A phenylalanine sits on a loop of TsaE, a tRNA threonylcarbamoyladenosine biosynthesis protein from Capnocytophaga, close to a β-strand and an acidic helix. Here an 84-residue minibinder is varied against that surface. None of these binders has been made or assayed, and every structure and outcome is a computed prediction.

Target sequence: MQYTLSQIDSIAETLVREELPHSHKVLLFQGAMGAGKTTLIKALCEQLGVGDRVSSPTFSLVNEYQSPSGTIYHFDLYRIEQQQEALDFGIEEYWDSGAWCFVEWAERIPSLLPASYTEVLITALDEHTRRLTIVQHNE

Starting binder: RRRRIILLGRYRGRAVFIDIDRDDDRLSHRIRIGSELSPEGDRFNADDEDDFMDLIFERLLRELDDDDLDDIRDILEDVRRELQ

Folding the sequences together gives this model.
């Protein structure tokens, strides 16, 4: 599906209504820097009913939010340089928590990913337009 | 209402995890020192304690707010203590 960045709230609403009920709880957001991964994740959190301010996680490794449907974890692994760092903070325990796990930069930890996950690929078509592709990875 | 934030810093080649947990108006934290990292790969490593503390302070201000300044000071004191 295609969308402009100005349509981010409407696409997030559609994803929450139509895709998330059929997805794995761990979602890997794939795309180049500046593709809009963080912007989409923030919109998803807002559509899921997060009442707190959803901030950019540029400096944080994990942000936890509460929603009516349960806990949401937002991971930004950009600053991970070795997978041992993710092991040190116990990332694998999050996969089994039952919470939504929205993960940016999962390619930093290829050996630590869960057996099943949903991949959300964001491709920039131009400065304002994105293409979204969703792939289910079943064990 | 619960919120948790984990910040990653690097001081002299070691990961420093600042684990912040907010439950309603109560904020608690824990500082964890990770495994020794390869010295070749860390572009965000600080070697000077004051530089590291300034970086952590700026990150805490971005994730928390002005109402949390007393908590931020407590976190920074504990980071310094753990770095000793």
């Amino acid at each position: 599906m295609q969308y402009t960045l100005s349509q981010i709230d409407s696409i997030a609403e559609t994803l929450v209504r139509e895709e998330l009920p059929h997805s794995h709880k761990v979602l890997l957001f794939q795309g180049a820097m500046g593709a809009g991964k963080t912007t989409l994740i923030k919109a998803l959190c807002e559509q899921l009913g997060v009442g707190d301010r959803v901030s950019s996680p540029t400096f944080s490794l994990v942000n936890e939010y509460q929603s009516p449907s349960g806990t949401i974890y937002h991971f930004d692994l950009y600053r991970i340089e070795q997978q041992q760092e993710a092991l040190d903070f116990g990332i694998e325990e999050y996969w089994d928590s039952g919470a939504w796990c929205f993960v940016e930069w999962a390619e930093r930890i290829p050996s630590l990913l869960p057996a099943s996950y949903t991949e959300v690929l964001i491709t920039a078509l131009d400065e304002h337009t994105r293409r979204l592709t969703i792939v289910q990875h079943n064990e | 209402r619960r919120r948790r934030i984990i910040l990653l810093g690097r001081y002299r080649g070691r990961a420093v995890f600042i684990d912040i947990d907010r439950d309603d108006d109560r904020l608690s934290h824990r500082i964890r020192i990770g495994s020794e990292l390869s010295p070749e790969g860390d572009r965000f490593n600080a070697d000077d304690e004051d530089d590291f503390m300034d970086l952590i302070f700026e990150r805490l201000l971005r994730e928390l707010d002005d109402d949390d300044l007393d908590d931020i000071r407590d976190i920074l004191e504990d980071v310094r203590r753990e770095l000793q």

The phenylalanine is target F59. Substitutions always belong to the binder, and each candidate is built from and compared with the reference, the best design so far.

## S35R and R62D

Binder loop residue S35 hydrogen-bonds to target D88, and R62, in a helix, rests against target F59. What follows from S35R with R62D?

Result: The candidate scores below the reference and has no reliable pose. Either lost contact could be responsible.

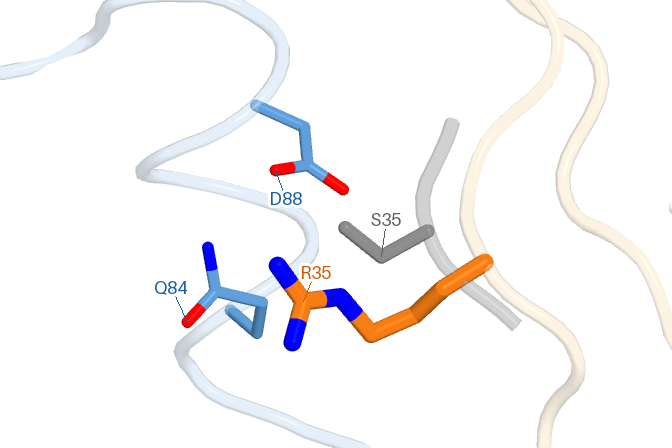
S35R beside target Q84 and D88, with the old side chain gray, the new one orange and target residues blue. Each close-up shows one of several predicted models, with close polar atoms joined by dashes; only those that persist from model to model count as bonds in the text.

## I6P and G41A

I6, in the binder's first strand, pairs backbones with target L61 and V62, while loop residue G41 grazes target E81. How do I6P and G41A fare?

Result: They underperform in silico, leaving the placement uncertain. Proline lacks the amide hydrogen used in strand pairing, a plausible cause, though G41A may contribute.

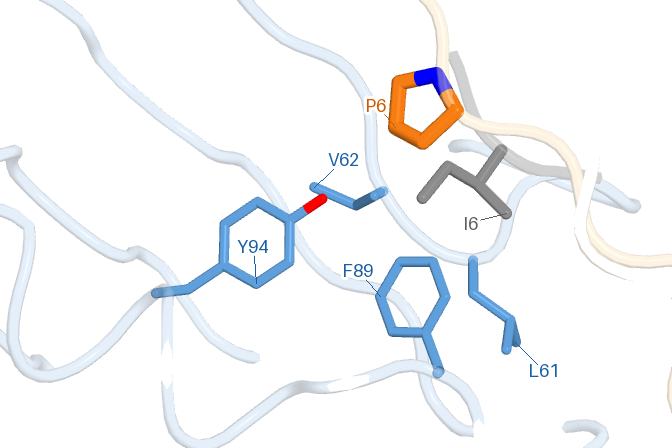
I6P with target L61, V62, F89 and Y94.

## S38Y

Binder loop residue S38 only brushes target Q82. What does the much larger side chain of S38Y do?

Result: It is predicted to impair binding. No dependable pose emerges, so crowding by the ring is only a guess.

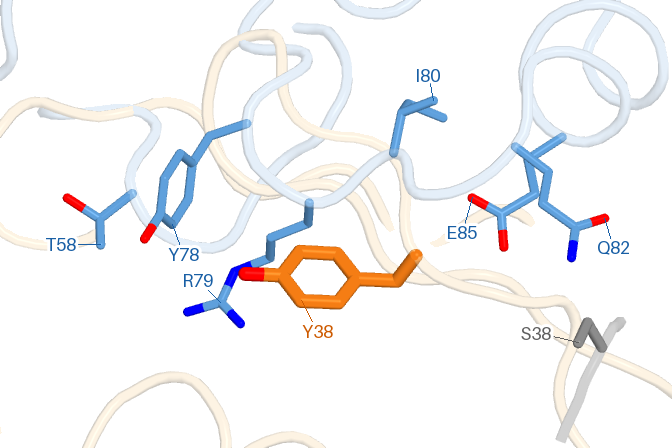
S38Y, overlaid on the earlier pose, with target T58, Y78, R79, I80, Q82 and E85.

## F17V

From the binder's second strand, F17 lies against target L61, E85, D88 and F89. How does F17V compare?

Result: It scores below the reference, without a trustworthy pose. Valine probably cannot cover the patch that the ring spans.

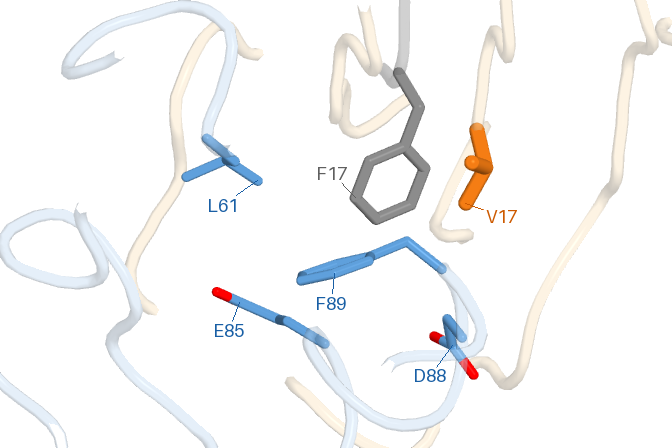
F17V with target L61, E85, D88 and F89.

## R32I and D42N

Binder strand residue R32 skims target D88 and F89. Loop residue D42 makes a backbone hydrogen bond to target E81, with their negative charges close together. What do R32I and D42N bring?

Result: The pair far outperforms the reference in silico and is carried forward. N42 keeps the bond without the charge, while I32 only skims D88. Relieved repulsion is a likely reason, but neither substitution is tested alone.

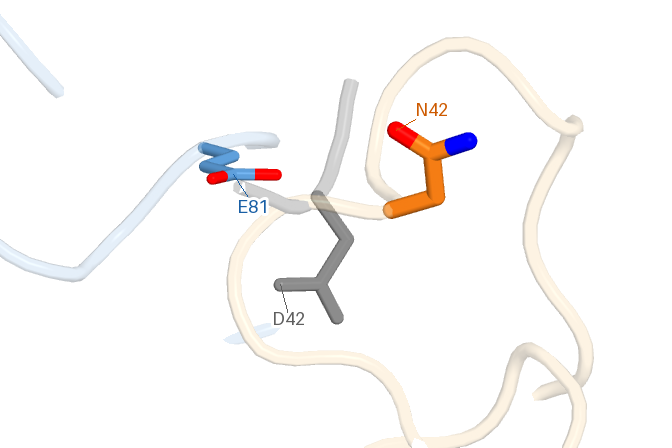
D42N beside target E81.

## L37A

Binder loop residue L37 leans on target Q82 and E85. What happens with L37A?

Result: The candidate scores below the reference. A37 makes no lasting target contact, suggesting that this position needs leucine's reach.

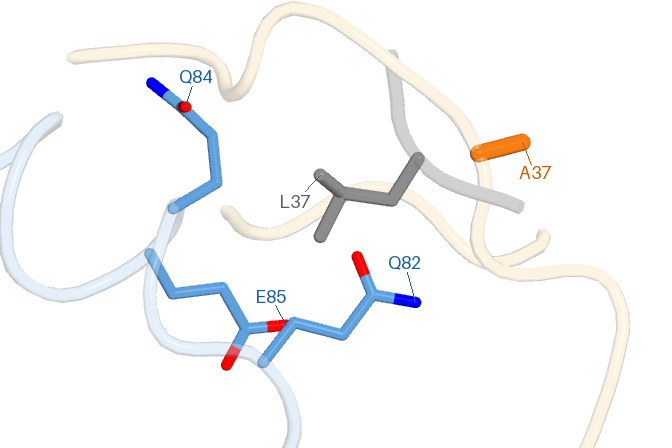
L37A with target Q82, Q84 and E85.

## R1V and G41Y

At the binder's tip, R1 grazes target D52, and G41 brushes target E81 and Q82. Where do R1V and G41Y lead?

Result: They are predicted to impair binding greatly. Y41 settles against Q82, while V1 loses touch and binder R2 leaves target N63 and Y65. The contacts do not single out a cause.

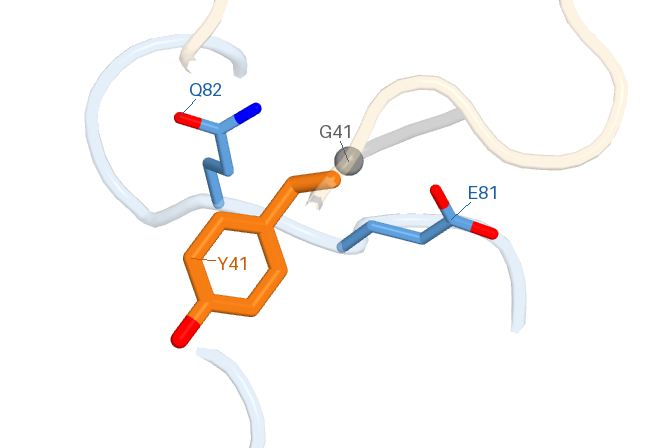
G41Y with target E81 and Q82.

## I6F

Binder I6 pairs with the target strand and rests on target V62. How is the aromatic ring of I6F received?

Result: It scores far below the reference. F6 touches target L61, V62 and F89 and bonds to S60, but loses the backbone pairing with V62. Accommodating the ring may distort the strand junction.

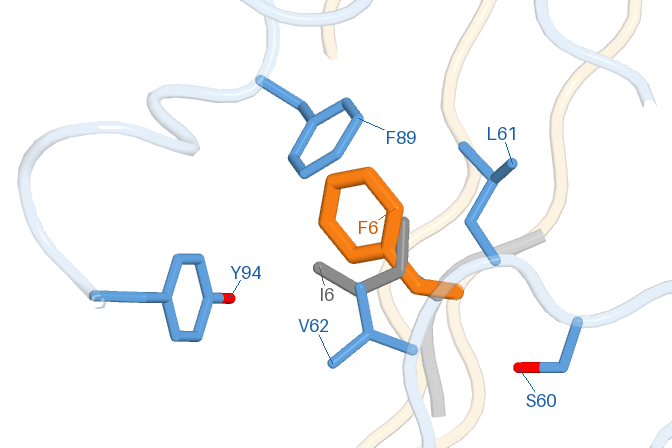
I6F with target S60, L61, V62, F89 and Y94.

## L7E

Next along the binder strand, L7 contacts target S60. What difference does L7E make?

Result: The candidate scores about level with the reference, which stays. E7 pairs backbones with target F59, and binder I5 with L61 and V62, while binder R2 and R3 lose contacts. Gains and losses may cancel.

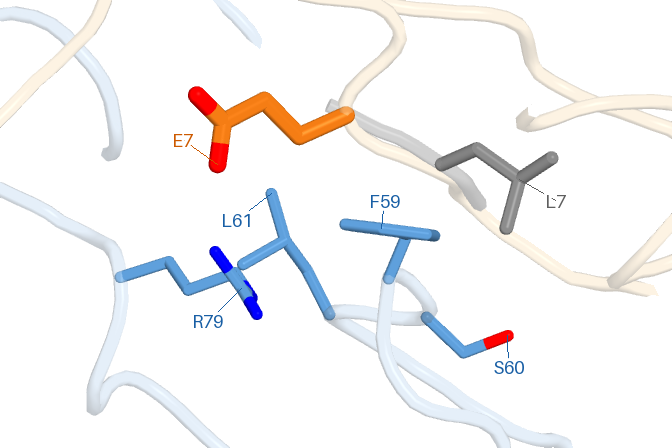
L7E with target F59, S60, L61 and R79.

## R1Y and I6A

Binder R1 lightly touches target D52, and I6 lies on target V62. How do R1Y and I6A perform together?

Result: They underperform in silico. Y1 gains contact with D52, and A6 keeps the backbone pairing but trades side-chain contact with V62 for target F89. Isoleucine may fit this junction better, though the two effects cannot be separated.

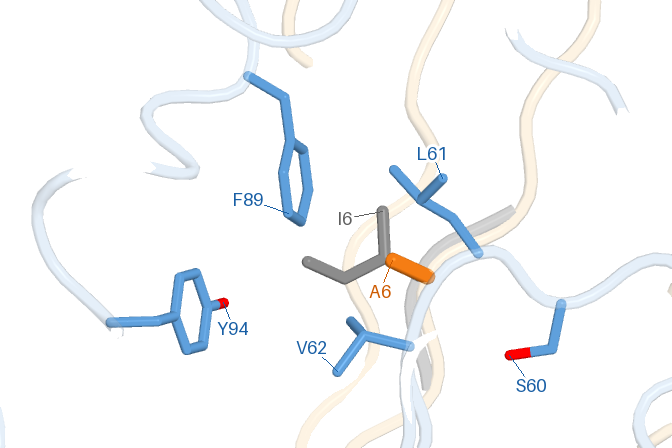
I6A with target S60, L61, V62, F89 and Y94.

## F17M

Binder F17 covers target L61, E85, D88 and F89. What comes of F17M, with its long, flexible side chain?

Result: It scores far below the reference, and no credible pose is found. Together with valine, this suggests that the patch prefers a broad, rigid ring.

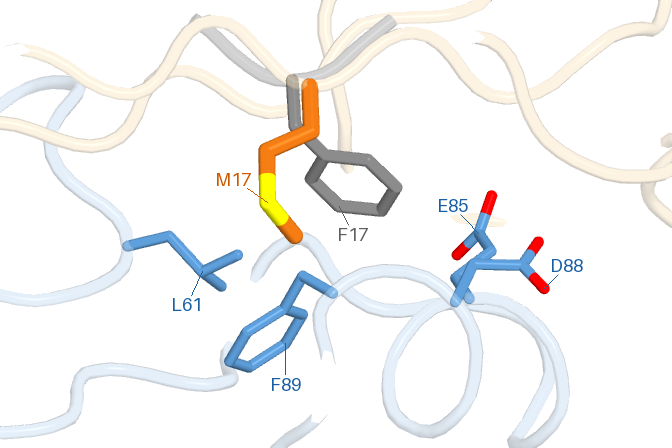
F17M, overlaid on the earlier pose, with target L61, E85, D88 and F89.

## I5Q

Binder strand residue I5 makes glancing contact with target S60, V62 and N63. What does the polar I5Q do here?

Result: It is predicted to improve binding and becomes the reference. Q5 pairs backbones with target L61 and V62, and binder L7 with target F59. Q5 also hydrogen-bonds to target Y94 and the backbone of F89. Since L7E shifts the pairing similarly without benefit, these side-chain bonds probably make the difference.

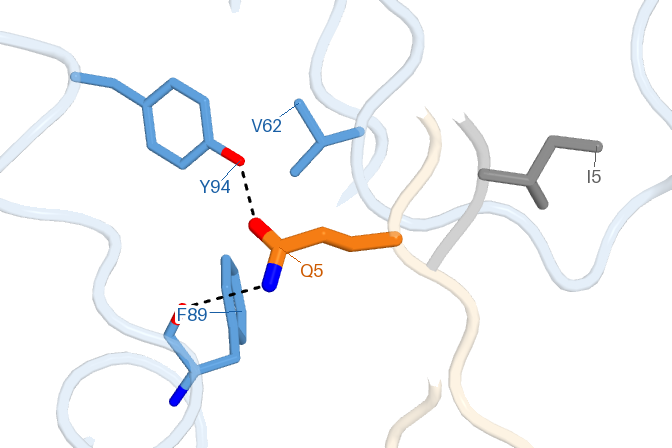
I5Q with target V62, F89 and Y94, the old binder overlaid on the new pose.

## I33V and F44E

Binder strand residue I33 has no steady partner on the target, and loop residue F44 just reaches target R79. How do I33V and F44E compare?

Result: The candidate scores above the reference and replaces it. V33 stays out of contact, while E44 makes a backbone hydrogen bond to target E81 despite their like charges. Binder N42 gains a bond to target Q82, and binder E63 to the backbone of T58. These bonds may explain the gain, which neither substitution can claim alone.

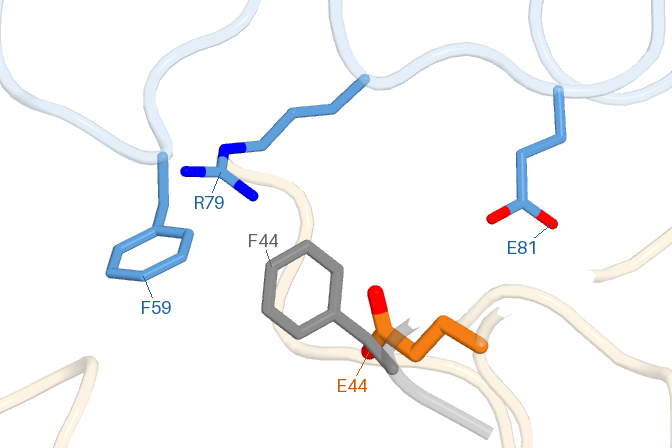
F44E with target F59, R79 and E81.

## R3Q and E63D

Binder R3 now pairs with target E64 and hydrogen-bonds to Y94. Binder helix residue E63 bonds to target S60 and the backbone of T58 and F59. What is the effect of R3Q with E63D?

Result: The pair is predicted to impair binding. Q3 bonds to S60 in place of its former partners, D63 keeps the backbone bonds but loses S60, and binder Q5 loses its bond to target F89. Either shorter side chain might unsettle this network.

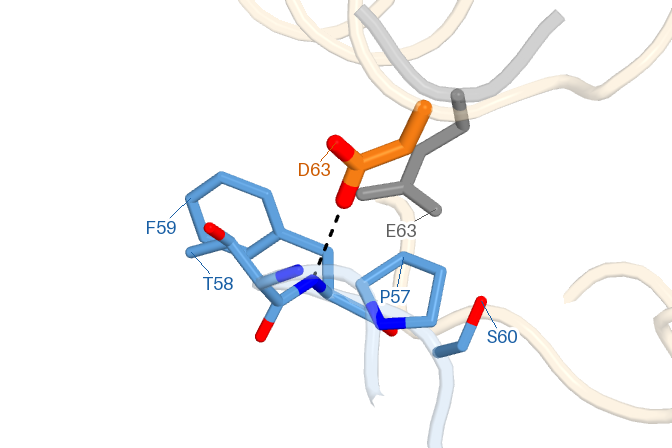
E63D with target P57, T58, F59 and S60.

## G34Y and N42L

In the binder's loop, G34 skims target D88 and N42 hydrogen-bonds to target Q82. What follows from G34Y and N42L?

Result: They underperform by a wide margin in silico, with no reliable placement. Leucine cannot make asparagine's side-chain bond, and tyrosine may crowd the loop; either could matter.

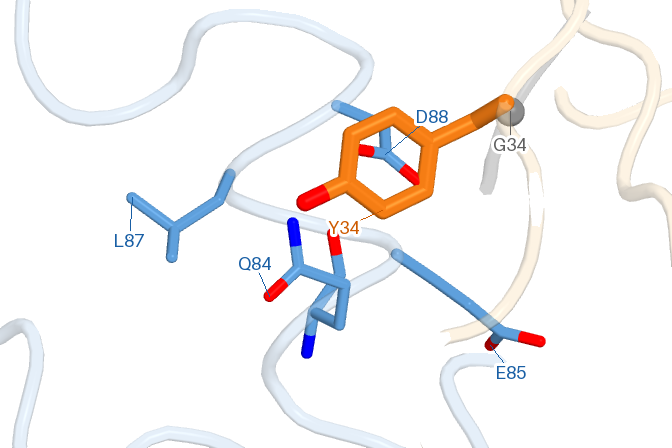
G34Y, overlaid on the earlier pose, with target Q84, E85, L87 and D88.

## R59W

Binder helix residue R59 lies against target F59, near the like charge of target R79. How does R59W fare?

Result: It scores below the reference. W59 keeps the F59 contact and binder E44 gains a salt bridge with R79, but binder R2 loses its bridge to target D52, and R4 its bonds to S60 and N63. Those distant losses may outweigh the local gain.

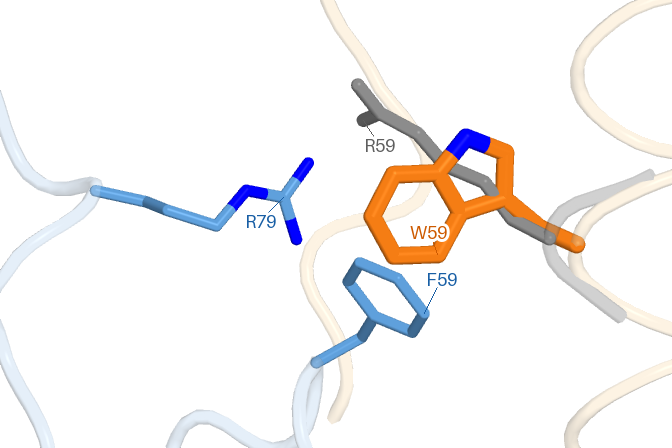
R59W with target F59 and R79.

## Q5Y and R10H

Binder Q5 hydrogen-bonds to target F89 and Y94. Along the same strand, R10 forms salt bridges with target E81 and E85 and bonds to the backbone of R79. What do Q5Y and R10H do?

Result: The candidate scores far below the reference. Y5 keeps the strand pairing but loses the side-chain bonds, and H10 contacts E85 without a salt bridge. Both losses plausibly contribute.

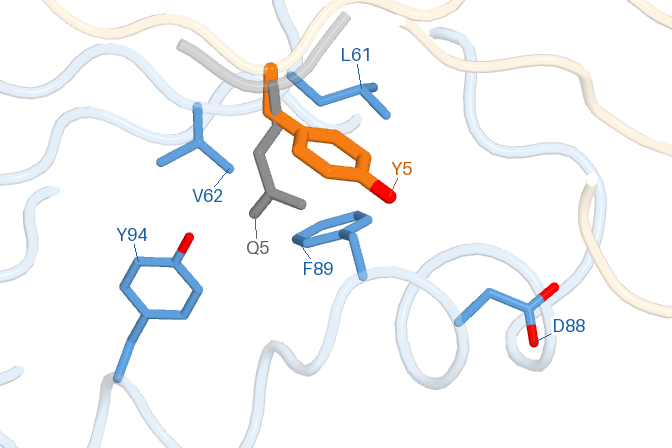
Q5Y with target L61, V62, D88, F89 and Y94.

## What the target asks of a binder

The best design carries I5Q, R32I, I33V, D42N and F44E. It far outperforms the start in silico, and its interface is predicted with confidence.

Final binder: RRRRQILLGRYRGRAVFIDIDRDDDRLSHRIIVGSELSPEGNRENADDEDDFMDLIFERLLRELDDDDLDDIRDILEDVRRELQ

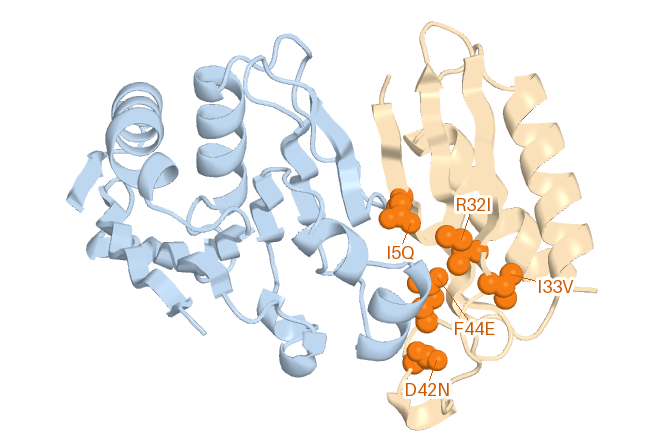
The final complex, target pale blue and binder pale orange, with side chains changed from the start as orange spheres.

The predictions favor a binder strand paired with target F59 to E64 through binder R3, Q5 and L7, with glutamine at position 5 reaching target F89 and Y94. They also favor phenylalanine at 17 over target L61 and F89, and leucine at 37 beside target Q82.

With less certainty, because these were varied in pairs, they favor arginine at 10 facing target E81 and E85, serine at 35 by D88, neutral, polar asparagine at 42, and glutamate at 63 against the T58 to S60 loop.

They disfavor non-aromatic replacements at 17, trimming 37, and bulky rings at 6, 38 and 59. Proline in the pairing strand and tyrosine at 34 or 41 are also suspect, though none was tried alone.